Designing a minibinder for an archaeal dihydroneopterin aldolase

Target, dihydroneopterin aldolase: MEFSKGELNNREKVAFELGIKLGAIFHQFIGTPVSEKTKDSLENSIEESIKNQPYVEDVEIKIDLEEEEEYTSLSPQEIDSRVIIEVEDKRGIGRLKYTDNYPLMWIDRIKEKNNS

Starting binder, the first template: NNFEIIEYIFGYALLLQVIAEDNGGDPKLEKLFKKIQKMLEKFLKNSDDGEDFEEQFDKLFSKFIKEIAKIKSQ

Here is the predicted structure of the unmutated complex.
Amino acid sequence: MEFSKGELNNREKVAFELGIKLGAIFHQFIGTPVSEKTKDSLENSIEESIKNQPYVEDVEIKIDLEEEEEYTSLSPQEIDSRVIIEVEDKRGIGRLKYTDNYPLMWIDRIKEKNNS
Amino acid sequence: NNFEIIEYIFGYALLLQVIAEDNGGDPKLEKLFKKIQKMLEKFLKNSDDGEDFEEQFDKLFSKFIKEIAKIKSQ
Repeated sequence: MEFSKGELNNREKVAFELGIKLGAIFHQFIGTPVSEKTKDSLENSIEESIKNQPYVEDVEIKIDLEEEEEYTSLSPQEIDSRVIIEVEDKRGIGRLKYTDNYPLMWIDRIKEKNNS
Repeated sequence: NNFEIIEYIFGYALLLQVIAEDNGGDPKLEKLFKKIQKMLEKFLKNSDDGEDFEEQFDKLFSKFIKEIAKIKSQ
């Protein structure tokens, strides 16, 4: 099922776009080869990739590897994502962070864009 | 736009969270939202379940939208 963006208010559009971008981070980058040596590069690559998508104001990625192995596949437990989306008069912050062995995704806040 | 199915699922999950919050935090909506979150966690841990996942997600999403419609039609 799919909602038309014209039927959503700006708060709802921000929420949807936050989910889209967090889903993209998860879908495109989980399973990528990574090590302590390369994790900073991977963080930057994910940030740049997602920042190029529509509505994205900022992306912060932190990879915290559980094992000190030479190379491993990036797993959901190891990534912390923060995305900021702006649609017209609304700005929202979304998180994807794995806690207690479960992916947890949420919206921190959605507020009026930069009017103070 | 044509996002991957998993991106749409994440998008709809956060959209549903906002809709539930804006409609007074109904306990039924919160329960359904948490079920969707747990389903996403299960899918992420076990990538083999793609076909059953889509069907189950569509069922929960439709149920959630139905509950929203009831609340708005008071």

All structures and binding effects here are computed predictions, and experiments might show otherwise.

1. We begin with Leu44Ser in the binder's second helix, where the leucine rests on target Phe26 and Pro103. The predicted hold is neither tighter nor looser. Serine keeps target Phe26 and trades Pro103 for Pro76, while binder Phe43 also reaches that phenylalanine, perhaps making up for the smaller side chain.

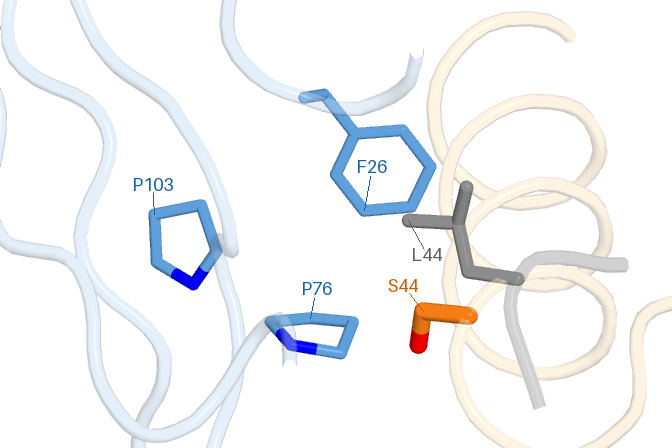
Leu44Ser beside target Phe26, Pro76 and Pro103, with the old side chain gray, the new one orange and target residues blue. The close-ups each come from a single predicted structure, whose polar contacts are dashed; the text follows the consensus of the predictions, so the two can differ.

2. Next come Phe3Tyr, Glu7Tyr and Ile65Ala. Binder Phe3 has no steady partner, Glu7 touches target Ala24 and hydrogen-bonds to Gln28, and Ile65 lies on the target's Phe3. With these introduced, the predicted verdict is no change. Tyr7 keeps the hydrogen bond, both tyrosines meet target His27, and Ala65 touches target Met1. The extra aromatic contact brings no net benefit.

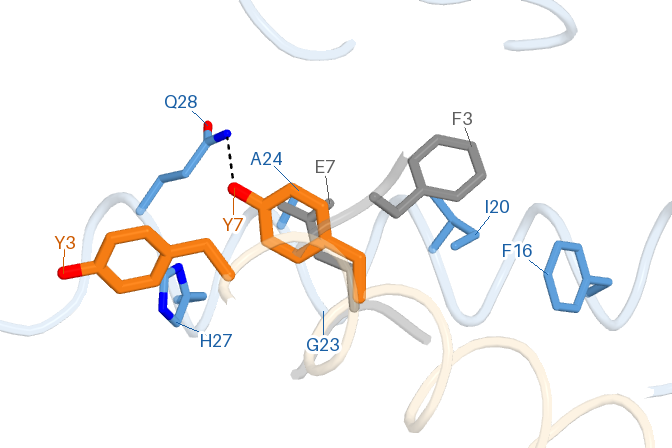
Glu7Tyr and Phe3Tyr near target Ile20, Ala24, His27 and Gln28.

3. Leu44Ile alters the branching of the side chain on target Phe26 and Pro103. The model says this likely has no effect on binding. Isoleucine keeps target Phe26 and swaps Pro103 for Leu104. Since serine also serves, this position seems undemanding.

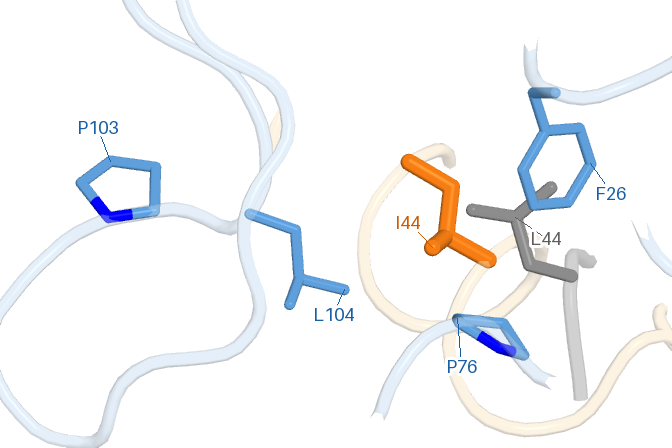
Leu44Ile with target Phe26, Pro103 and Leu104.

4. Leu14Ile and Ile19Leu both fall in the first helix. Leu14 sits against target Leu18, Gly19 and Met105 through Ile107, while Ile19 grazes target Glu12. The modelled grip stays about the same. Ile14 exchanges target Leu18 for Ala15, and Leu19 settles onto target Glu12. These isomers presumably offer much the same hydrophobic surface.

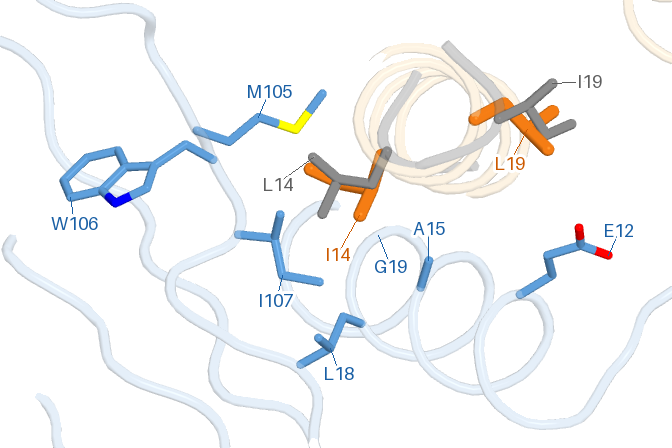
Leu14Ile and Ile19Leu among target Glu12, Ala15, Leu18 and Trp106.

5. This step combines Phe3Ala, Glu4Arg and Ile6Lys. Of the old residues, only Ile6 has a steady partner, target His27. With all three in place, no change in binding is expected. Lys6 still lies on the histidine, probably through its aliphatic stem, Ala3 just brushes it, and Arg4 finds no partner.

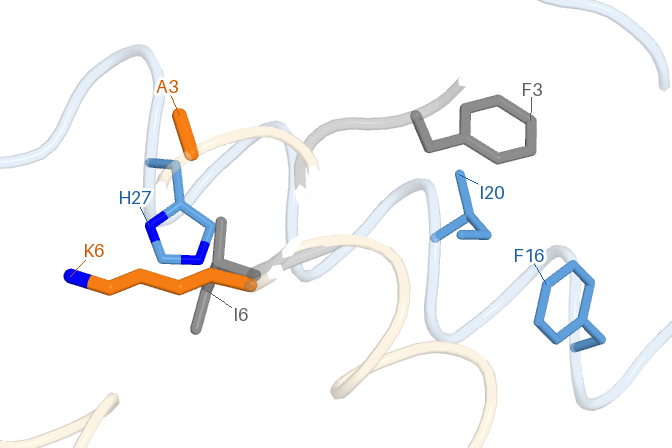
Ile6Lys and Phe3Ala near target Phe16, Ile20 and His27.

6. Phe3Ile changes the binder's unengaged loop residue, and Lys45Tyr replaces a lysine lying on target Tyr102. According to the model, binding is likely unaffected. Ile3 stays free, while Tyr45 covers target Tyr98, Tyr102 and Pro103 and hydrogen-bonds to the Asn101 backbone. The contacts don't explain why this earns nothing.

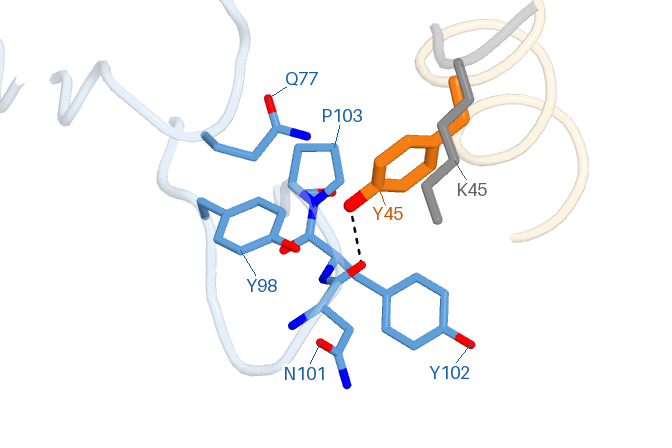
Lys45Tyr with target Tyr98, Asn101, Tyr102 and Pro103.

7. Now Glu7Asn, Leu14Ile and Ile19Val go in together. Glu7 bonds to target Gln28, Leu14 lies between the target's helix and strand, and Ile19 skims target Glu12. The predicted hold is looser. Asn7 bonds to the target's Ala24 backbone instead, Ile14 lacks target Leu18 and Trp106, and Val19 still only skims. Binder Phe10 also loses target Gly19, Leu22 and Phe26. As Ile14 was tolerated in step 4, I suspect the shorter side chains or the combination.

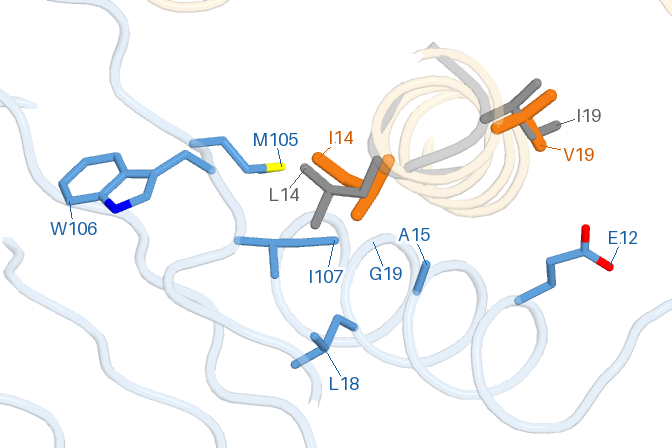
Leu14Ile and Ile19Val near target Glu12, Leu18, Met105 and Trp106.

8. Lys45Phe alone replaces the lysine on target Tyr102. The computed verdict is no change. Like tyrosine, the ring spreads over target Tyr98, Tyr102 and Pro103, suggesting that broader coverage of this patch adds little.

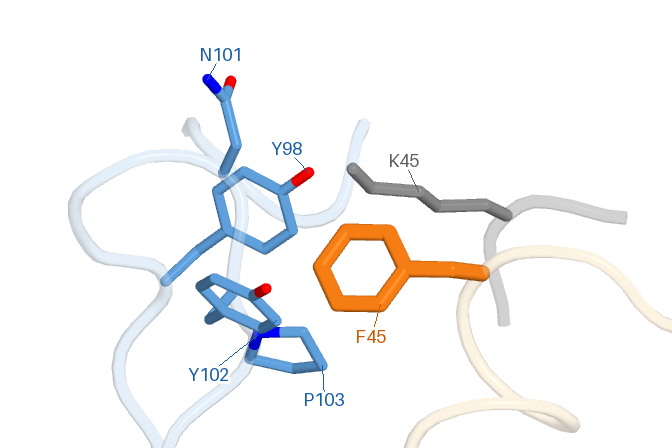
Lys45Phe against target Tyr98, Tyr102 and Pro103.

9. Ile65Glu puts a charge in the third helix, where isoleucine touches the target's Phe3. The model says it likely enhances binding, and this becomes the template. Glu65 keeps that contact, and binder Ile19 now reaches the same ring. No new salt bridge appears, so a small repacking may be responsible, though the contacts don't settle it.

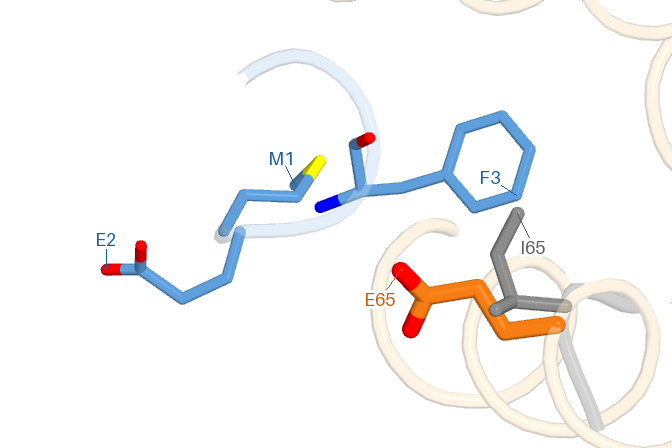
Ile65Glu beside target Met1, Glu2 and Phe3.

10. Phe10Trp enlarges the ring lying on target Gly19, Gly23, Phe26 and Met105, and Glu65Asn shortens the residue on target Phe3. The modelled grip loosens. Trp10 loses target Phe26, and Asn65 only grazes target Glu2 and Phe3. The indole may fit poorly, but the previous gain is also removed, so either could be responsible.

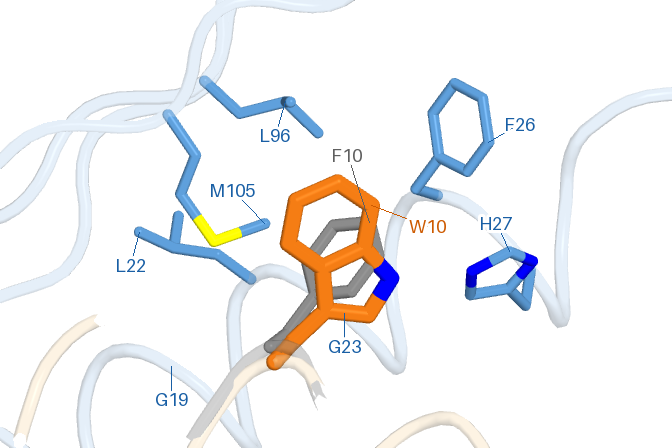
Phe10Trp among target Gly19, Gly23, Phe26 and Met105.

11. Here we have Ile6Leu, Ala13Ile and Lys28Glu. Ile6 touches target His27, Ala13 barely reaches target Met105, and Lys28 has no partner. With these introduced, binding is predicted to stay level. Leu6 adds target Phe26, Ile13 rests on the methionine, and Glu28 stays free. Binder Ile19 and Glu65 leave target Phe3, possibly cancelling those gains.

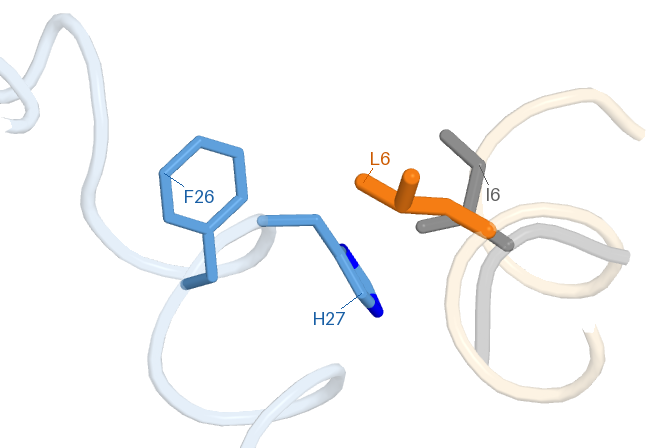
Ile6Leu with target Phe26 and His27.

12. Phe10Pro, Val18Lys and Leu44Met follow. Phe10 covers the target's Gly19 and Gly23 region, Val18 touches target Arg11 and Ala15, and Leu44 meets target Phe26. The model suggests no net effect on binding. Pro10 loses that phenylalanine, and Lys18 reaches target Ile110 but puts a like charge beside Arg11. Met44 extends over target Tyr102, Pro103 and Met105, which may compensate. Proline usually strains a helix, so I read this tolerance cautiously.

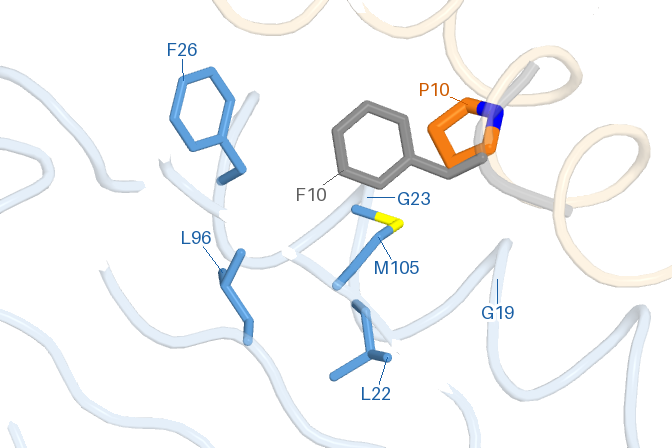
Phe10Pro near target Gly19, Gly23, Phe26 and Met105.

13. Phe3Tyr alone adds a hydroxyl to the binder's loop residue, which in this template touches target His27. The predicted hold is essentially unchanged. Tyr3 moves to target Ile20 and hydrogen-bonds to Glu17, but binder Tyr8 loses that isoleucine, so the exchange may be even.

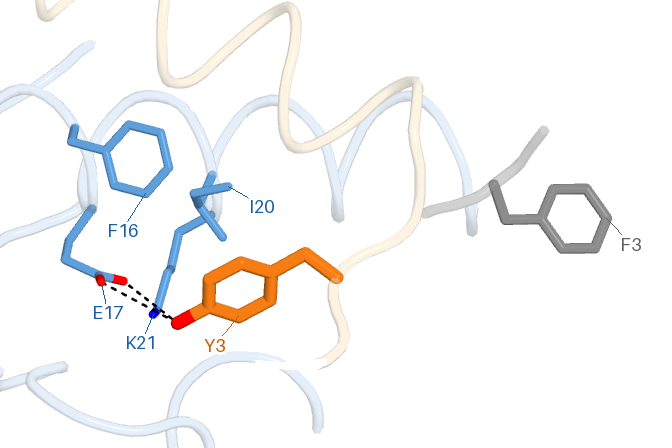
Phe3Tyr near target Glu17, Ile20 and Lys21, with the old binder laid onto the new pose.

14. Ala13Ile is now paired with Phe61Arg. Ala13 grazes target Met105, and Phe61 lies on target Met1 and Phe3. The computed verdict is a large improvement, and both enter the template. Ile13 contacts the methionine, Arg61 has no steady partner, and binder Ile6, Glu7 and Phe10 gain target Phe26, Ile20 and Leu96, respectively. Releasing the target's N-terminus may let the first helix seat better. Ile13 brought no net gain in step 11, which hints at Arg61 or the pairing, but neither is tested alone.

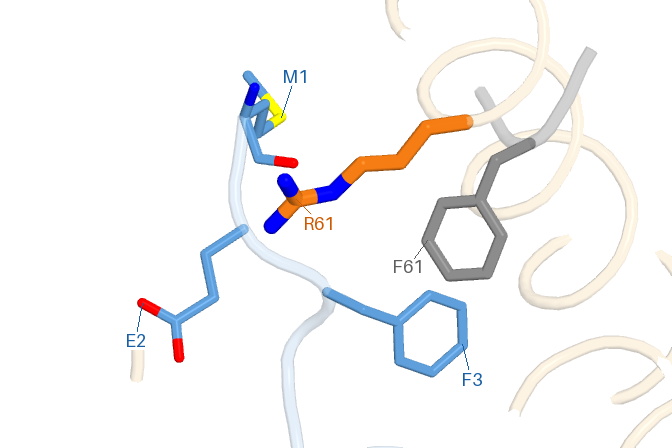
Phe61Arg beside target Met1, Glu2 and Phe3, with the old binder laid onto the new pose.

15. Tyr12Ala removes a ring resting on target Phe16. The model says binding likely stays the same. Alanine hardly reaches the phenylalanine, but binder Phe64 now meets target Phe3, perhaps offsetting the loss.

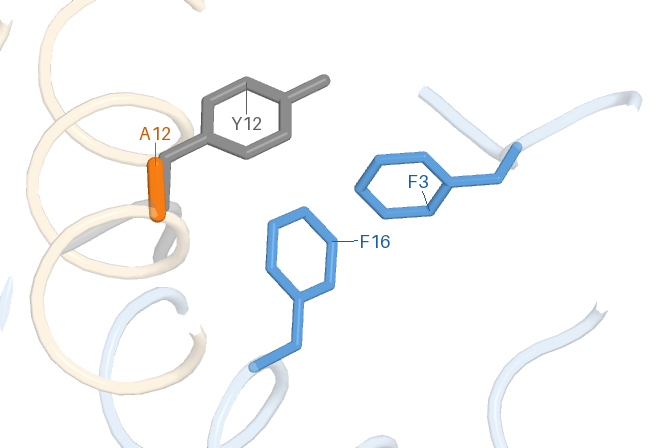
Tyr12Ala with target Phe3 and Phe16.

16. This step brings Phe3Tyr, Glu41Lys and Phe64Val. Binder Phe3 now lies on target Ile20, while Glu41 and Phe64 lack steady partners. The predicted hold is tighter, and all three join the template. Tyr3 keeps the isoleucine and bonds to target Glu17, Lys41 lies on target Tyr102, and Val64 stays free. The same hydrogen bond gave no net gain in step 13, so the lysine, the valine or the changed context probably contributes.

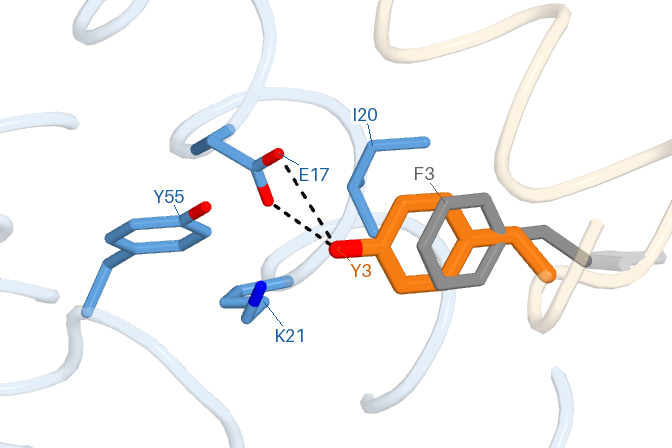
Phe3Tyr near target Glu17, Ile20, Lys21 and Tyr55.

17. Next are Tyr3His, Phe10Gln and Gly11Asn. Tyr3 bonds to target Glu17, Phe10 nestles among target Gly19, Leu22, Gly23, Phe26, Pro103 and Met105, and Gly11 skims the target helix from Ala15 to Ile20. With these introduced, binding is predicted to be severely impaired. The binder shifts: His3 bonds to target Tyr102, Gln10 bonds to the target's Met105 backbone, and Asn11 makes only glancing contacts. Polar groups probably suit this hydrophobic surface poorly, and position 11 may lack room for asparagine, though the effects cannot be separated.

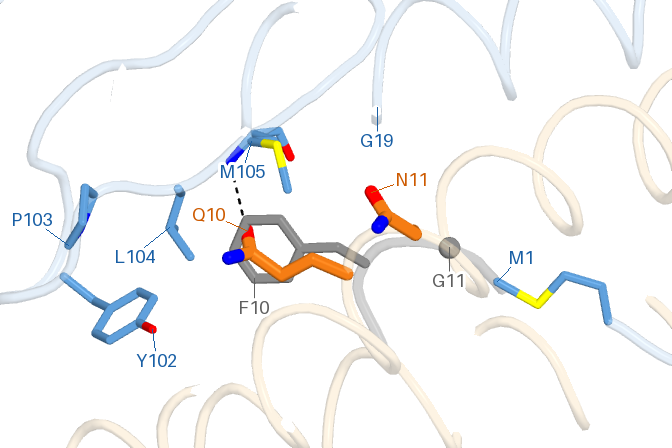
Phe10Gln and Gly11Asn near target Gly19, Leu104 and Met105, with the old binder laid onto the new pose.

18. Ile5Leu changes a residue with no steady partner, and Tyr12Ala removes a ring now touching both Phe3 and Phe16 of the target. The model says this likely diminishes binding. Leu5 stays free, Ala12 only brushes target Phe16, and binder Tyr3 leaves target Glu17 and Ile20. Unlike in step 15, there is no binder Phe64 to compensate, which could explain the difference, although Leu5 may contribute.

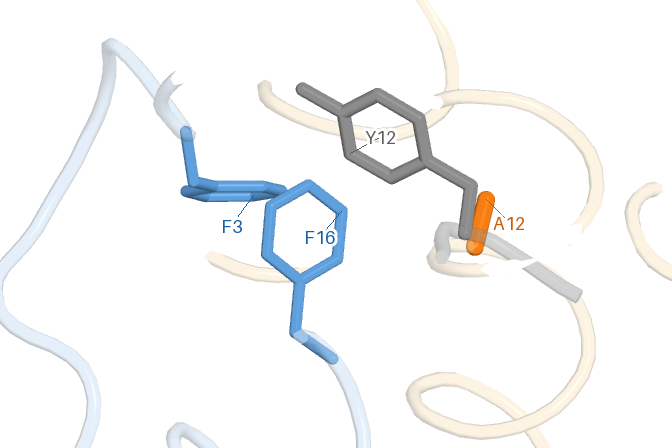
Tyr12Ala beside target Phe3 and Phe16.

19. Tyr8Leu, Ala69Asn and Lys72Thr come together. Tyr8 lies on target Phe16 and Ile20, Ala69 grazes target Glu7, and Lys72 forms a salt bridge with target Glu12. The modelled hold is far looser. The binder shifts, Leu8 barely reaches the tyrosine's partners, Asn69 brushes target Met1, and Thr72 touches nothing steadily. Losing both aromatic packing and a charge pair plausibly unseats it, though their shares are unknown.

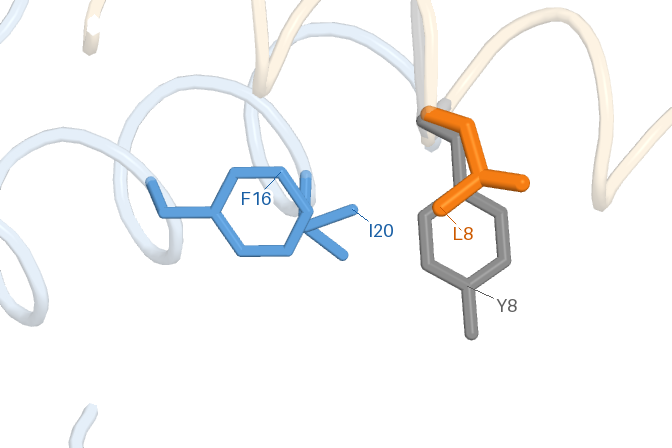
Tyr8Leu with target Phe16 and Ile20.

The best design is the template from step 16, carrying Phe3Tyr, Ala13Ile, Glu41Lys, Phe61Arg, Phe64Val and Ile65Glu. It is predicted to bind far better than the start, with a confidently modelled interface.

Final binder: NNYEIIEYIFGYILLLQVIAEDNGGDPKLEKLFKKIQKMLKKFLKNSDDGEDFEEQFDKLRSKVEKEIAKIKSQ

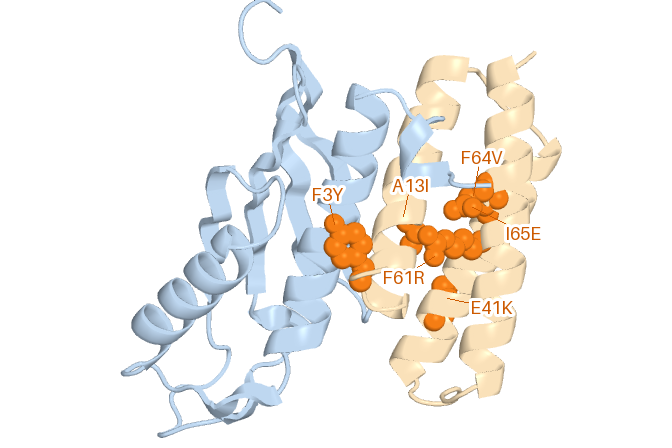
The whole final complex, with the target pale blue, the binder pale orange and side chains that differ from the start as orange spheres.

The predictions favor a binder whose first helix lays hydrophobic side chains along the target's helix and neighboring strand. That means Phe10 over target Gly19 and Gly23, aliphatic residues at 13 and 14 against target Met105, and Leu15 on target Phe3, Leu8 and Phe16. Tyr8 and Tyr12 flank target Phe16, with glycine kept at 11. Around this core, binder Glu21 and Asp22 pair with target Arg11, Lys72 pairs with target Glu12, and Tyr3 bonds to target Glu17.

The predictions also favor glutamate over isoleucine at binder position 65 and, in combination with other substitutions, Arg61, Lys41 and Val64. Binder positions 6, 44 and 45 tolerate variety, and an aromatic ring at 45 adds contacts without predicted benefit. The changes to avoid, each seen only in combination, are polar residues at 10 and 11, tryptophan at 10 with asparagine at 65, shortening 7 and 19 together, losing Tyr8 along with Lys72, and trimming Tyr12 once Phe64 is gone.